Interviewer: This site poses a problem of mixed chemistry: a binder has to cover leucine, isoleucine and tyrosine side chains while accommodating acids, arginines and exposed backbone around them. The target is an ArsR family transcriptional regulator from Polyangium.

Target sequence: MGDQQDRGSKPDGGLRTSSGPIPTELVQFIQEHVSSLEQLEVMFLLRDTAAREWRAEEVSRELGSSLMSIGRRLEHLAEARFVKVRPTERGPVYQHGPESEEIAALIDAAAKLYKERRLAVIDLVYGRPESDLRAFSDAFMLKKK

Starting minibinder, 63 residues: MSEEDKRAIRVAKKGAEDARNFGEDDPEDILISVLRKLENDPEVSDKVARKYNKKLLEAFKAQ

Modelled complex:
Amino acid sequence: MGDQQDRGSKPDGGLRTSSGPIPTELVQFIQEHVSSLEQLEVMFLLRDTAAREWRAEEVSRELGSSLMSIGRRLEHLAEARFVKVRPTERGPVYQHGPESEEIAALIDAAAKLYKERRLAVIDLVYGRPESDLRAFSDAFMLKKK
Amino acid sequence: MSEEDKRAIRVAKKGAEDARNFGEDDPEDILISVLRKLENDPEVSDKVARKYNKKLLEAFKAQ
């Protein structure tokens, strides 16, 4: 008496669509350096216009965001050394200028992922649990001024 | 429900209304506009903003 049940599994076409897994190093990059969607959009605007110097007011107008919020984002990108800052008579200008080729490549990968799967990037930015942030805060309490 | 939770819900609802009134027709662009407004609201903590932005994202993905 046979007891085998014949249930076919789906054929595997051997090709993933554009929704494949996100590399761990890219996930870590976004989670360590990107605290908001607005920061991603500012970073990508400057990346996409790498030869151009931007004033905060110009970025604010381009993205439809408040000047105060954009100023904060640009300062964070400068502190992370993703952008360069040059003082001028009318205030600072900002330009895409990652400190290393490794940073540049991660920004490029994040921009590509955002273009192809915008909601996946958004999920990484906002899906991080609060307890993970607390654990990182404890680690940072060891640093000196 | 805390006052901060009530604020977050009001900000999200108003953000969606404002985006549509401003001419945004792409639902994904409307979602992103709302997420940005909530994350930057001065009376909503990061914890609460992330809580509701995650809920908004999941609701959007479910449709």
């Amino acid at each position: 008496m046979g007891d085998q049940q014949d249930r076919g599994s789906k054929p595997d076409g051997g090709l993933r669509t554009s929704s494949g897994p996100i590399p761990t190093e890219l996930v870590q990059f976004i989670q360590e350096h990107v605290s908001s969607l607005e920061q991603l959009e500012v970073m990508f605007l400057l990346r996409d216009t790498a030869a151009r110097e931007w004033r905060a007011e110009e970025v604010s107008r381009e993205l439809g965001s408040s000047l105060m919020s954009i100023g904060r984002r640009l300062e964070h990108l400068a502190e992370a050394r993703f952008v360069k800052v040059r003082p001028t008579e009318r205030g600072p200008v900002y330009q895409h200028g990652p400190e290393s080729e490794e940073i540049a490549a991660l920004i490029d990968a994040a921009a590509k992922l955002y273009k192809e799967r915008r909601l996946a990037v958004i999920d990484l930015v906002y899906g991080r649990p609060e307890s993970d942030l607390r654990a990182f805060s404890d680690a940072f309490m060891l640093k000196k001024k | 429900m805390s006052e901060e939770d009530k604020r977050a819900i009001r900000v999200a609802k108003k953000g969606a209304e404002d985006a549509r009134n401003f001419g945004e027709d792409d639902p994904e662009d409307i979602l992103i506009s709302v997420l940005r407004k909530l994350e930057n609201d001065p009376e909503v903590s990061d914890k609460v903003a992330r809580k509701y932005n995650k809920k908004l994202l999941e609701a959007f993905k479910a449709q």

Designer: The binder meets it with helices 2 and 3. All structures and changes in binding here are computed, with nothing measured at the bench. Mutations are always in the binder, and each design is built on and compared with the incumbent, the best so far.

Interviewer: Take E39Y with N53F. E39, in helix 2, hydrogen-bonds to target Y126 and the backbone of target L37 and E38; N53, in helix 3, rests against that tyrosine. Bad news for binding?

Designer: Yes, predicted binding suffers badly, and no reliable pose emerges. A carboxylate suits exposed backbone NH groups, and tyrosine probably cannot replace it, though N53F may contribute.

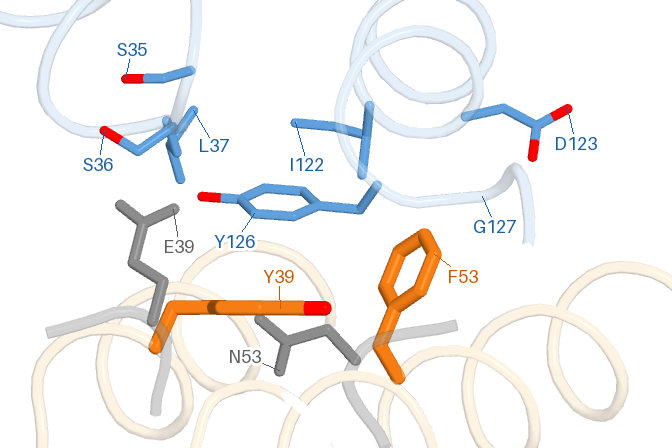
E39Y and N53F near target L37 and Y126, with old side chains gray, new ones orange and target residues blue. Throughout, dashed lines are the polar contacts of just the one model drawn; a bond that most other predictions lack is treated as absent in the text.

Interviewer: What's the likely effect of L35S, R50Y and N53F? Binder L35 touches target L37 and, like N53, target Y126. R50 hydrogen-bonds to the backbone of target V125.

Designer: Likely a large loss, with the binder's placement uncertain. Serine may leave the hydrophobic patch uncovered, but any of the three could be responsible.

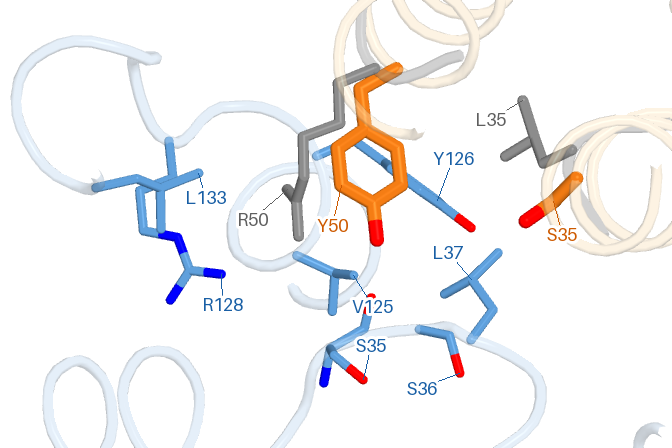
R50Y and L35S overlaid on the incumbent's pose, near target L37, V125 and Y126.

Interviewer: Now R36H, K47H and N53F. R36 forms salt bridges with target E38 and E41, K47 has no steady partner, and N53 meets target Y126. True or false: this binds less well.

Designer: True, far less well in the prediction, which finds no convincing arrangement. Short, mostly neutral histidine probably cannot bridge those acids. N53F again clouds the attribution.

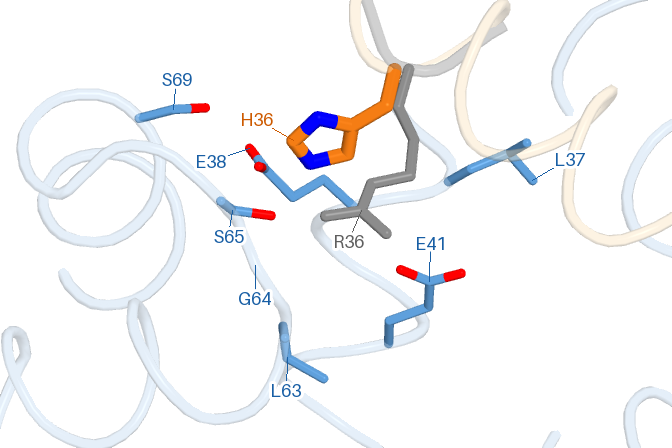
R36H overlaid on the incumbent's pose, near target E38 and E41.

Interviewer: Do E39Y and K54L make the binder less effective? E39 holds the backbone of target L37 and E38, while K54 only grazes target Y126 and G127.

Designer: Yes, it is predicted to be less effective, without a dependable pose. Since K54 makes so little contact, losing the glutamate is the likelier cause.

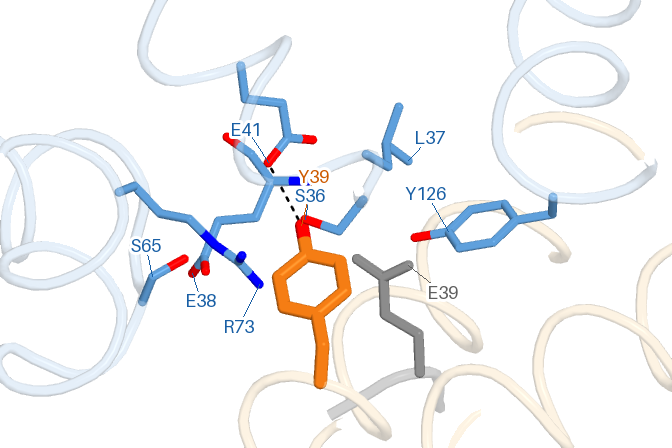
E39Y among target S36, L37, E38 and Y126.

Interviewer: Consider E39V, N40E and F60A. Besides E39's backbone bonds, N40 brushes target E38 and S69, and F60 leans on target L119. Is that bad news?

Designer: Yes, computed binding falls sharply, and the docking is unresolved. Valine's side chain cannot hydrogen-bond and alanine covers little, so both are plausible causes.

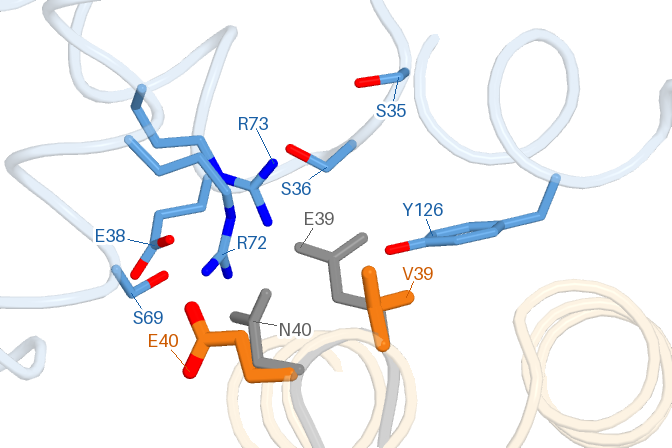
E39V and N40E overlaid on the incumbent's pose, near target E38, S69 and Y126.

Interviewer: What should we expect from R36N, E39Y and L57F? R36 pairs with target E38 and E41, E39 bonds to the neighboring backbone, and L57 lies against target I122 and D123.

Designer: Expect much weaker binding. There is no trustworthy pose to inspect, but disturbing both polar networks on helix 2 could explain it.

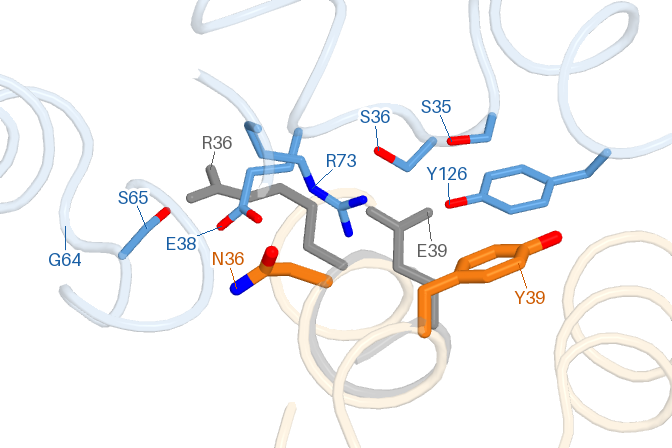
E39Y and R36N overlaid on the incumbent's pose, near target E38, S65 and Y126.

Interviewer: R36N with E39G replaces the same salt-bridging arginine and backbone-binding glutamate. True or false: it falls short of the incumbent.

Designer: True, predicted binding is weaker, and the complex is ill-defined. Asparagine lacks arginine's charge and reach, and glycine has no side chain, suggesting that at least one of these polar contacts matters.

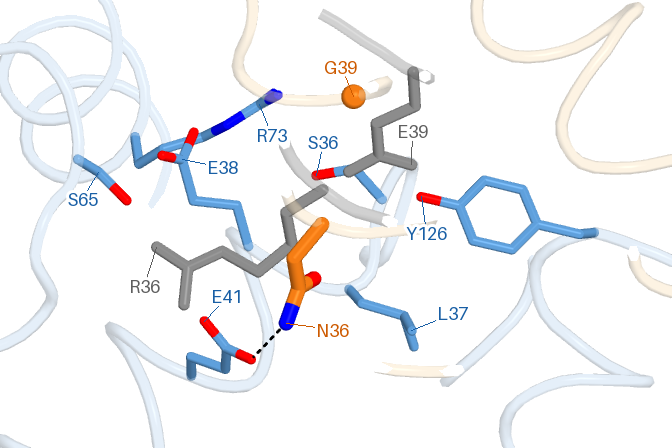
R36N and E39G near target L37, E38, E41 and Y126.

Interviewer: Do I32L, E39D and R50E render it less effective? I32 touches target R118 and I122, E39 bonds to the backbone of target L37 and E38, and R50 to that of target V125.

Designer: Yes, less effective as modelled, with no clear placement. Aspartate may be too short, and glutamate at 50 cannot donate arginine's hydrogen bond.

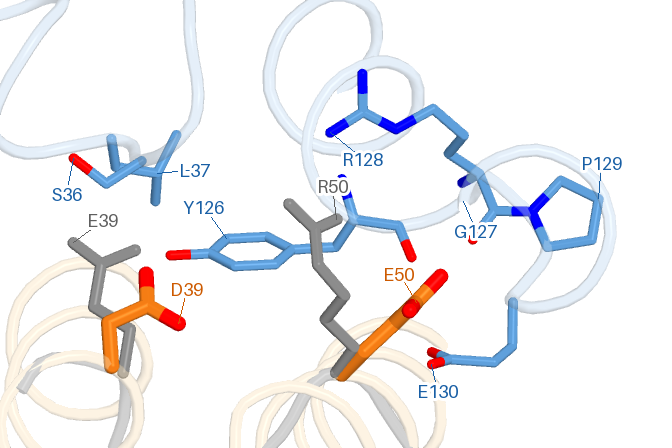
E39D and R50E overlaid on the incumbent's pose, near target L37, Y126 and R128.

Interviewer: In helix 2, I32V and L35M change the residues lying against target R118 and I122, and target L37 and Y126, respectively. Frankly, is that bad news?

Designer: No, good news: predicted binding rises greatly, and this becomes the incumbent. The pose shifts. V32 meets target L37 and R118, M35 spans target L37, I122 and Y126, and binder D46 gains a salt bridge to target R73. Flexible methionine beside a smaller valine may fit the patch more closely, though the credit belongs to the pair.

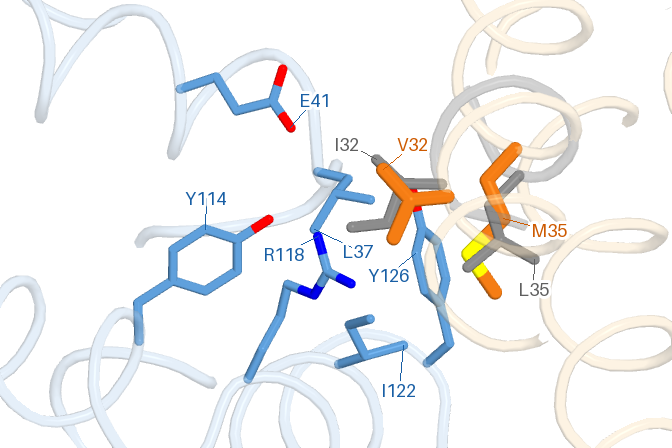
I32V and L35M against target L37, R118, I122 and Y126.

Interviewer: What's the likely effect of M35W, F60Y and K61M? M35 covers that patch, F60 touches target L119, and K61 pairs with target D123.

Designer: Likely a heavy loss, with no settled pose. Tryptophan may overfill the patch, and methionine at 61 cannot keep the salt bridge.

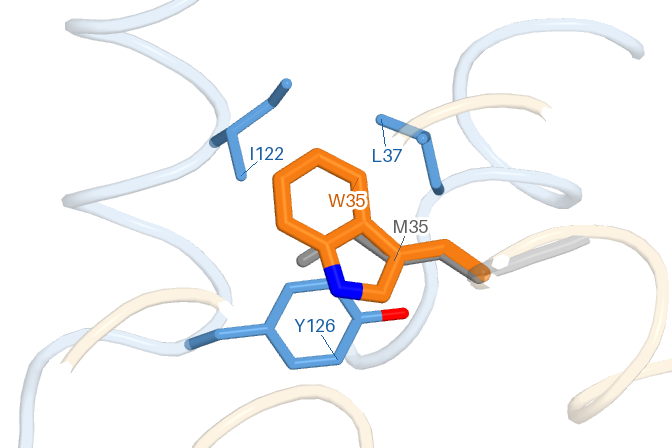
M35W overlaid on the incumbent's pose, near target L37, I122 and Y126.

Interviewer: E28K and R36F both replace salt-bridge partners, E28 of target R118 and R36 of target E38 and E41. True or false: binding weakens.

Designer: True, and by a lot in the prediction, which cannot place the binder reliably. Lysine would face a positive arginine, and phenylalanine offers the acids no countercharge.

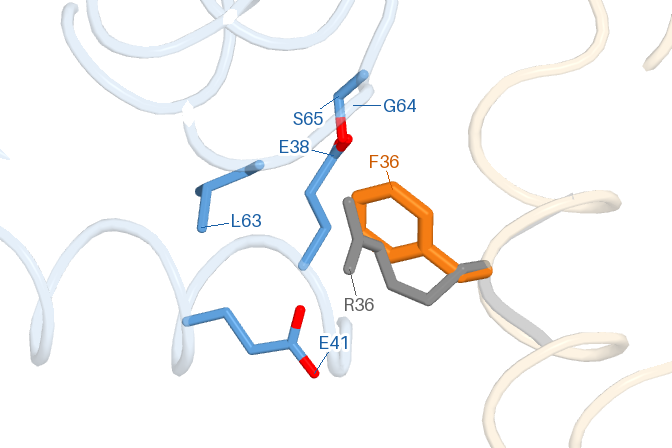
R36F overlaid on the incumbent's pose, near target E38, E41 and S65.

Interviewer: Do E28Q and K54M make it less effective? E28 pairs with target R118 and touches target L119; K54 now rests on target Y126.

Designer: No, it is predicted to be about equally effective, so the incumbent stays. Q28 hydrogen-bonds to target R118, and M54 keeps the tyrosine contact. A neutral polar partner for that arginine seems sufficient.

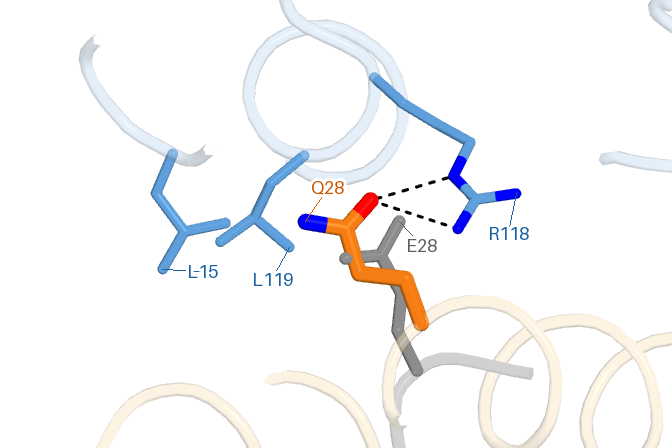
E28Q beside target R118 and L119.

Interviewer: Next come E24V, S33D and N40D. Loop residue E24 and helix 2's S33 have no steady target contact; N40 touches target S65 and bonds to the backbone of target S66. Bad news?

Designer: No, predicted binding rises, and all three carry forward. D40 adds hydrogen bonding to target S66, despite sitting near negative target E38, and binder E39's backbone now bonds to target S69 and R73. That network may explain the gain, but N40D is not isolated.

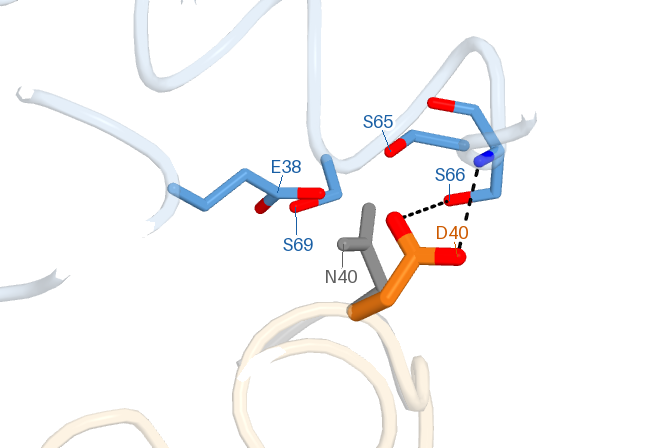
N40D near target E38, S65, S66 and S69, with the earlier binder overlaid on the new pose.

Interviewer: What would E28K with K55E likely do? E28 pairs with target R118, and K55, in helix 3, lies against target F136.

Designer: Likely weaken binding greatly. K28 hardly reaches target R118 and L119, and E55 has no stable contact. Since glutamine is tolerated at 28, repulsion seems a better explanation than the missing salt bridge alone; the lost phenylalanine contact may also count.

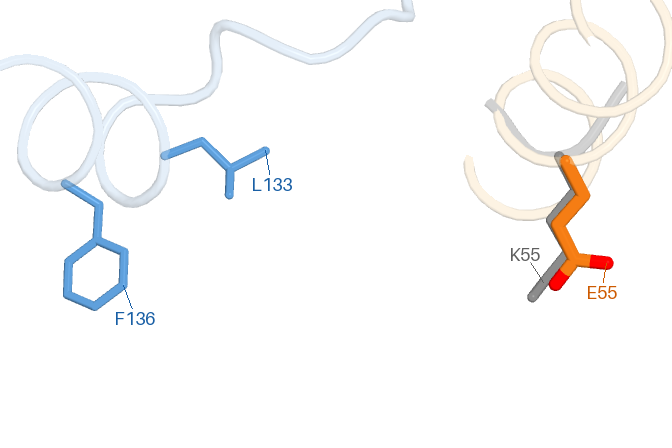
K55E near target L133 and F136.

Interviewer: Take P27V, D29I and D40L. P27 skims target L142, D29 pairs with target R118, and D40 bonds to target S66. True or false: it no longer matches the incumbent.

Designer: True, modelled binding is far poorer and the pose doubtful. Hydrocarbon side chains cannot make those salt bridges or hydrogen bonds, which probably hurts at both ends of helix 2.

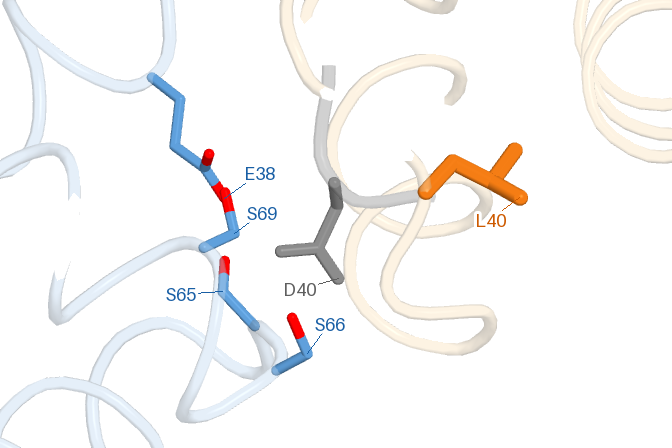
D40L overlaid on the incumbent's pose, near target E38, S65, S66 and S69.

Interviewer: Do R20E, D26E and D40S leave it less effective? R20 in helix 1 and D26 in the loop lack steady target contacts; D40 sits against target E38, S65 and S66.

Designer: No, more effective by prediction, making this the incumbent. In a shifted pose, S40 keeps hydrogen bonds to target S66 and adds one to target S69, which binder E39's backbone releases. Binder K54 reaches the backbone of target R128. Serine may relieve repulsion from target E38, though the other mutations could act indirectly.

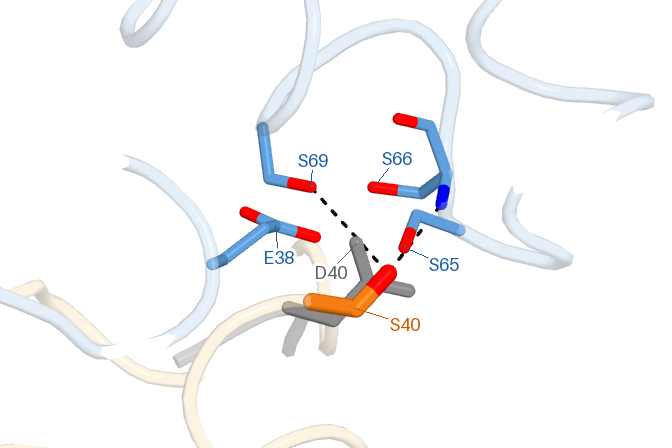
D40S among target E38, S65, S66 and S69.

Interviewer: Are E28W, M35N and K54D bad news? E28 pairs with target R118, M35 covers target L37, I122 and Y126, and K54 contacts target Y126 and R128.

Designer: Yes, predicted binding drops steeply, leaving no credible pose. Polar asparagine seems ill-suited to the hydrophobic patch, and the other two mutations probably sacrifice polar contacts.

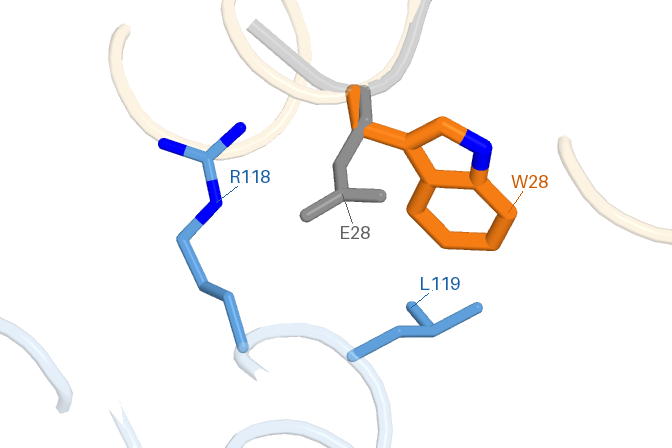
E28W overlaid on the incumbent's pose, near target R118 and L119.

Interviewer: What's the likely effect of V32L and E39D? V32 touches target L37 and R118, while E39 bonds to target Y126 and the backbone of target L37 and E38.

Designer: Likely a loss. D39 keeps those hydrogen bonds but stops packing against target L37, while L32 adds target I122 and binder S40 bonds to target E38. The contacts don't clearly explain the result; side-chain length may subtly alter the fit.

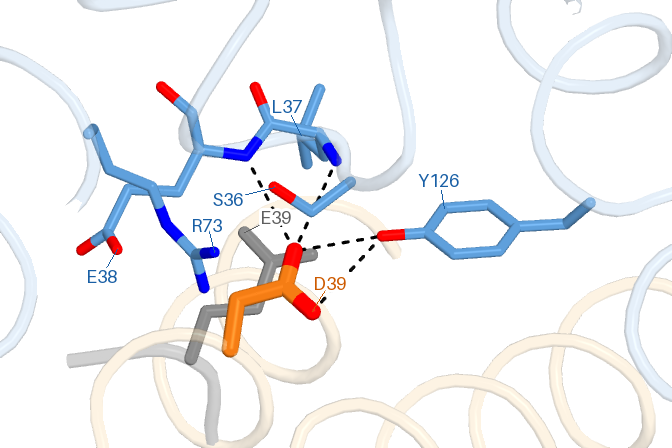
E39D near target S36, L37, E38, R73 and Y126.

Interviewer: Which design comes out best overall?

Designer: The one carrying R20E, E24V, D26E, I32V, S33D, L35M and N40S, which is predicted to bind far better than the start.

Its sequence: MSEEDKRAIRVAKKGAEDAENFGVDEPEDILVDVMRKLESDPEVSDKVARKYNKKLLEAFKAQ

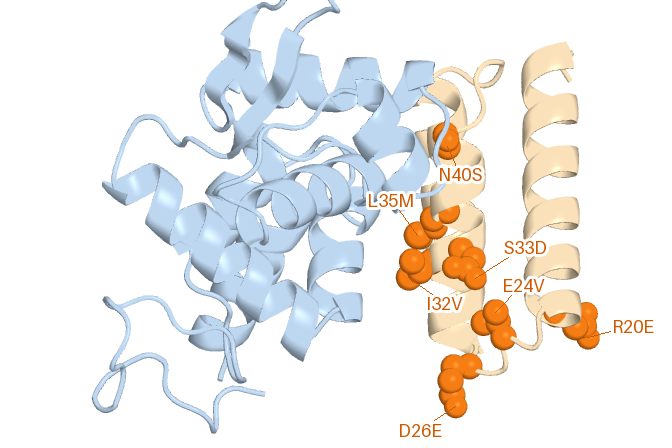
The final complex, target pale blue and binder pale orange, with side chains that differ from the start as orange spheres.

Interviewer: So what does this target want from a binder?

Designer: The predictions favor a moderately sized hydrophobic center: valine at 32 beside methionine at 35, which covers target L37, I122 and Y126. Next to it they favor arginine at 36 for target E38 and E41, glutamate at 39 for the exposed backbone and target Y126, and a small polar residue at 40 for the target's serines. Binder E28 and D29 meet target R118, with glutamine apparently acceptable at 28.

On helix 3, binder R50, N53, K54 and L57 gather around target Y126, F60 covers target L119, D46 pairs with target R72 and R73, and K61 with target D123.

Because the mutations come in groups, individual preferences are inferences. Still, the predictions argue against replacing binder R36 or E39, and against lysine at 28, leucine at 32 or 40, very bulky or small polar residues at 35, and possibly phenylalanine at 53.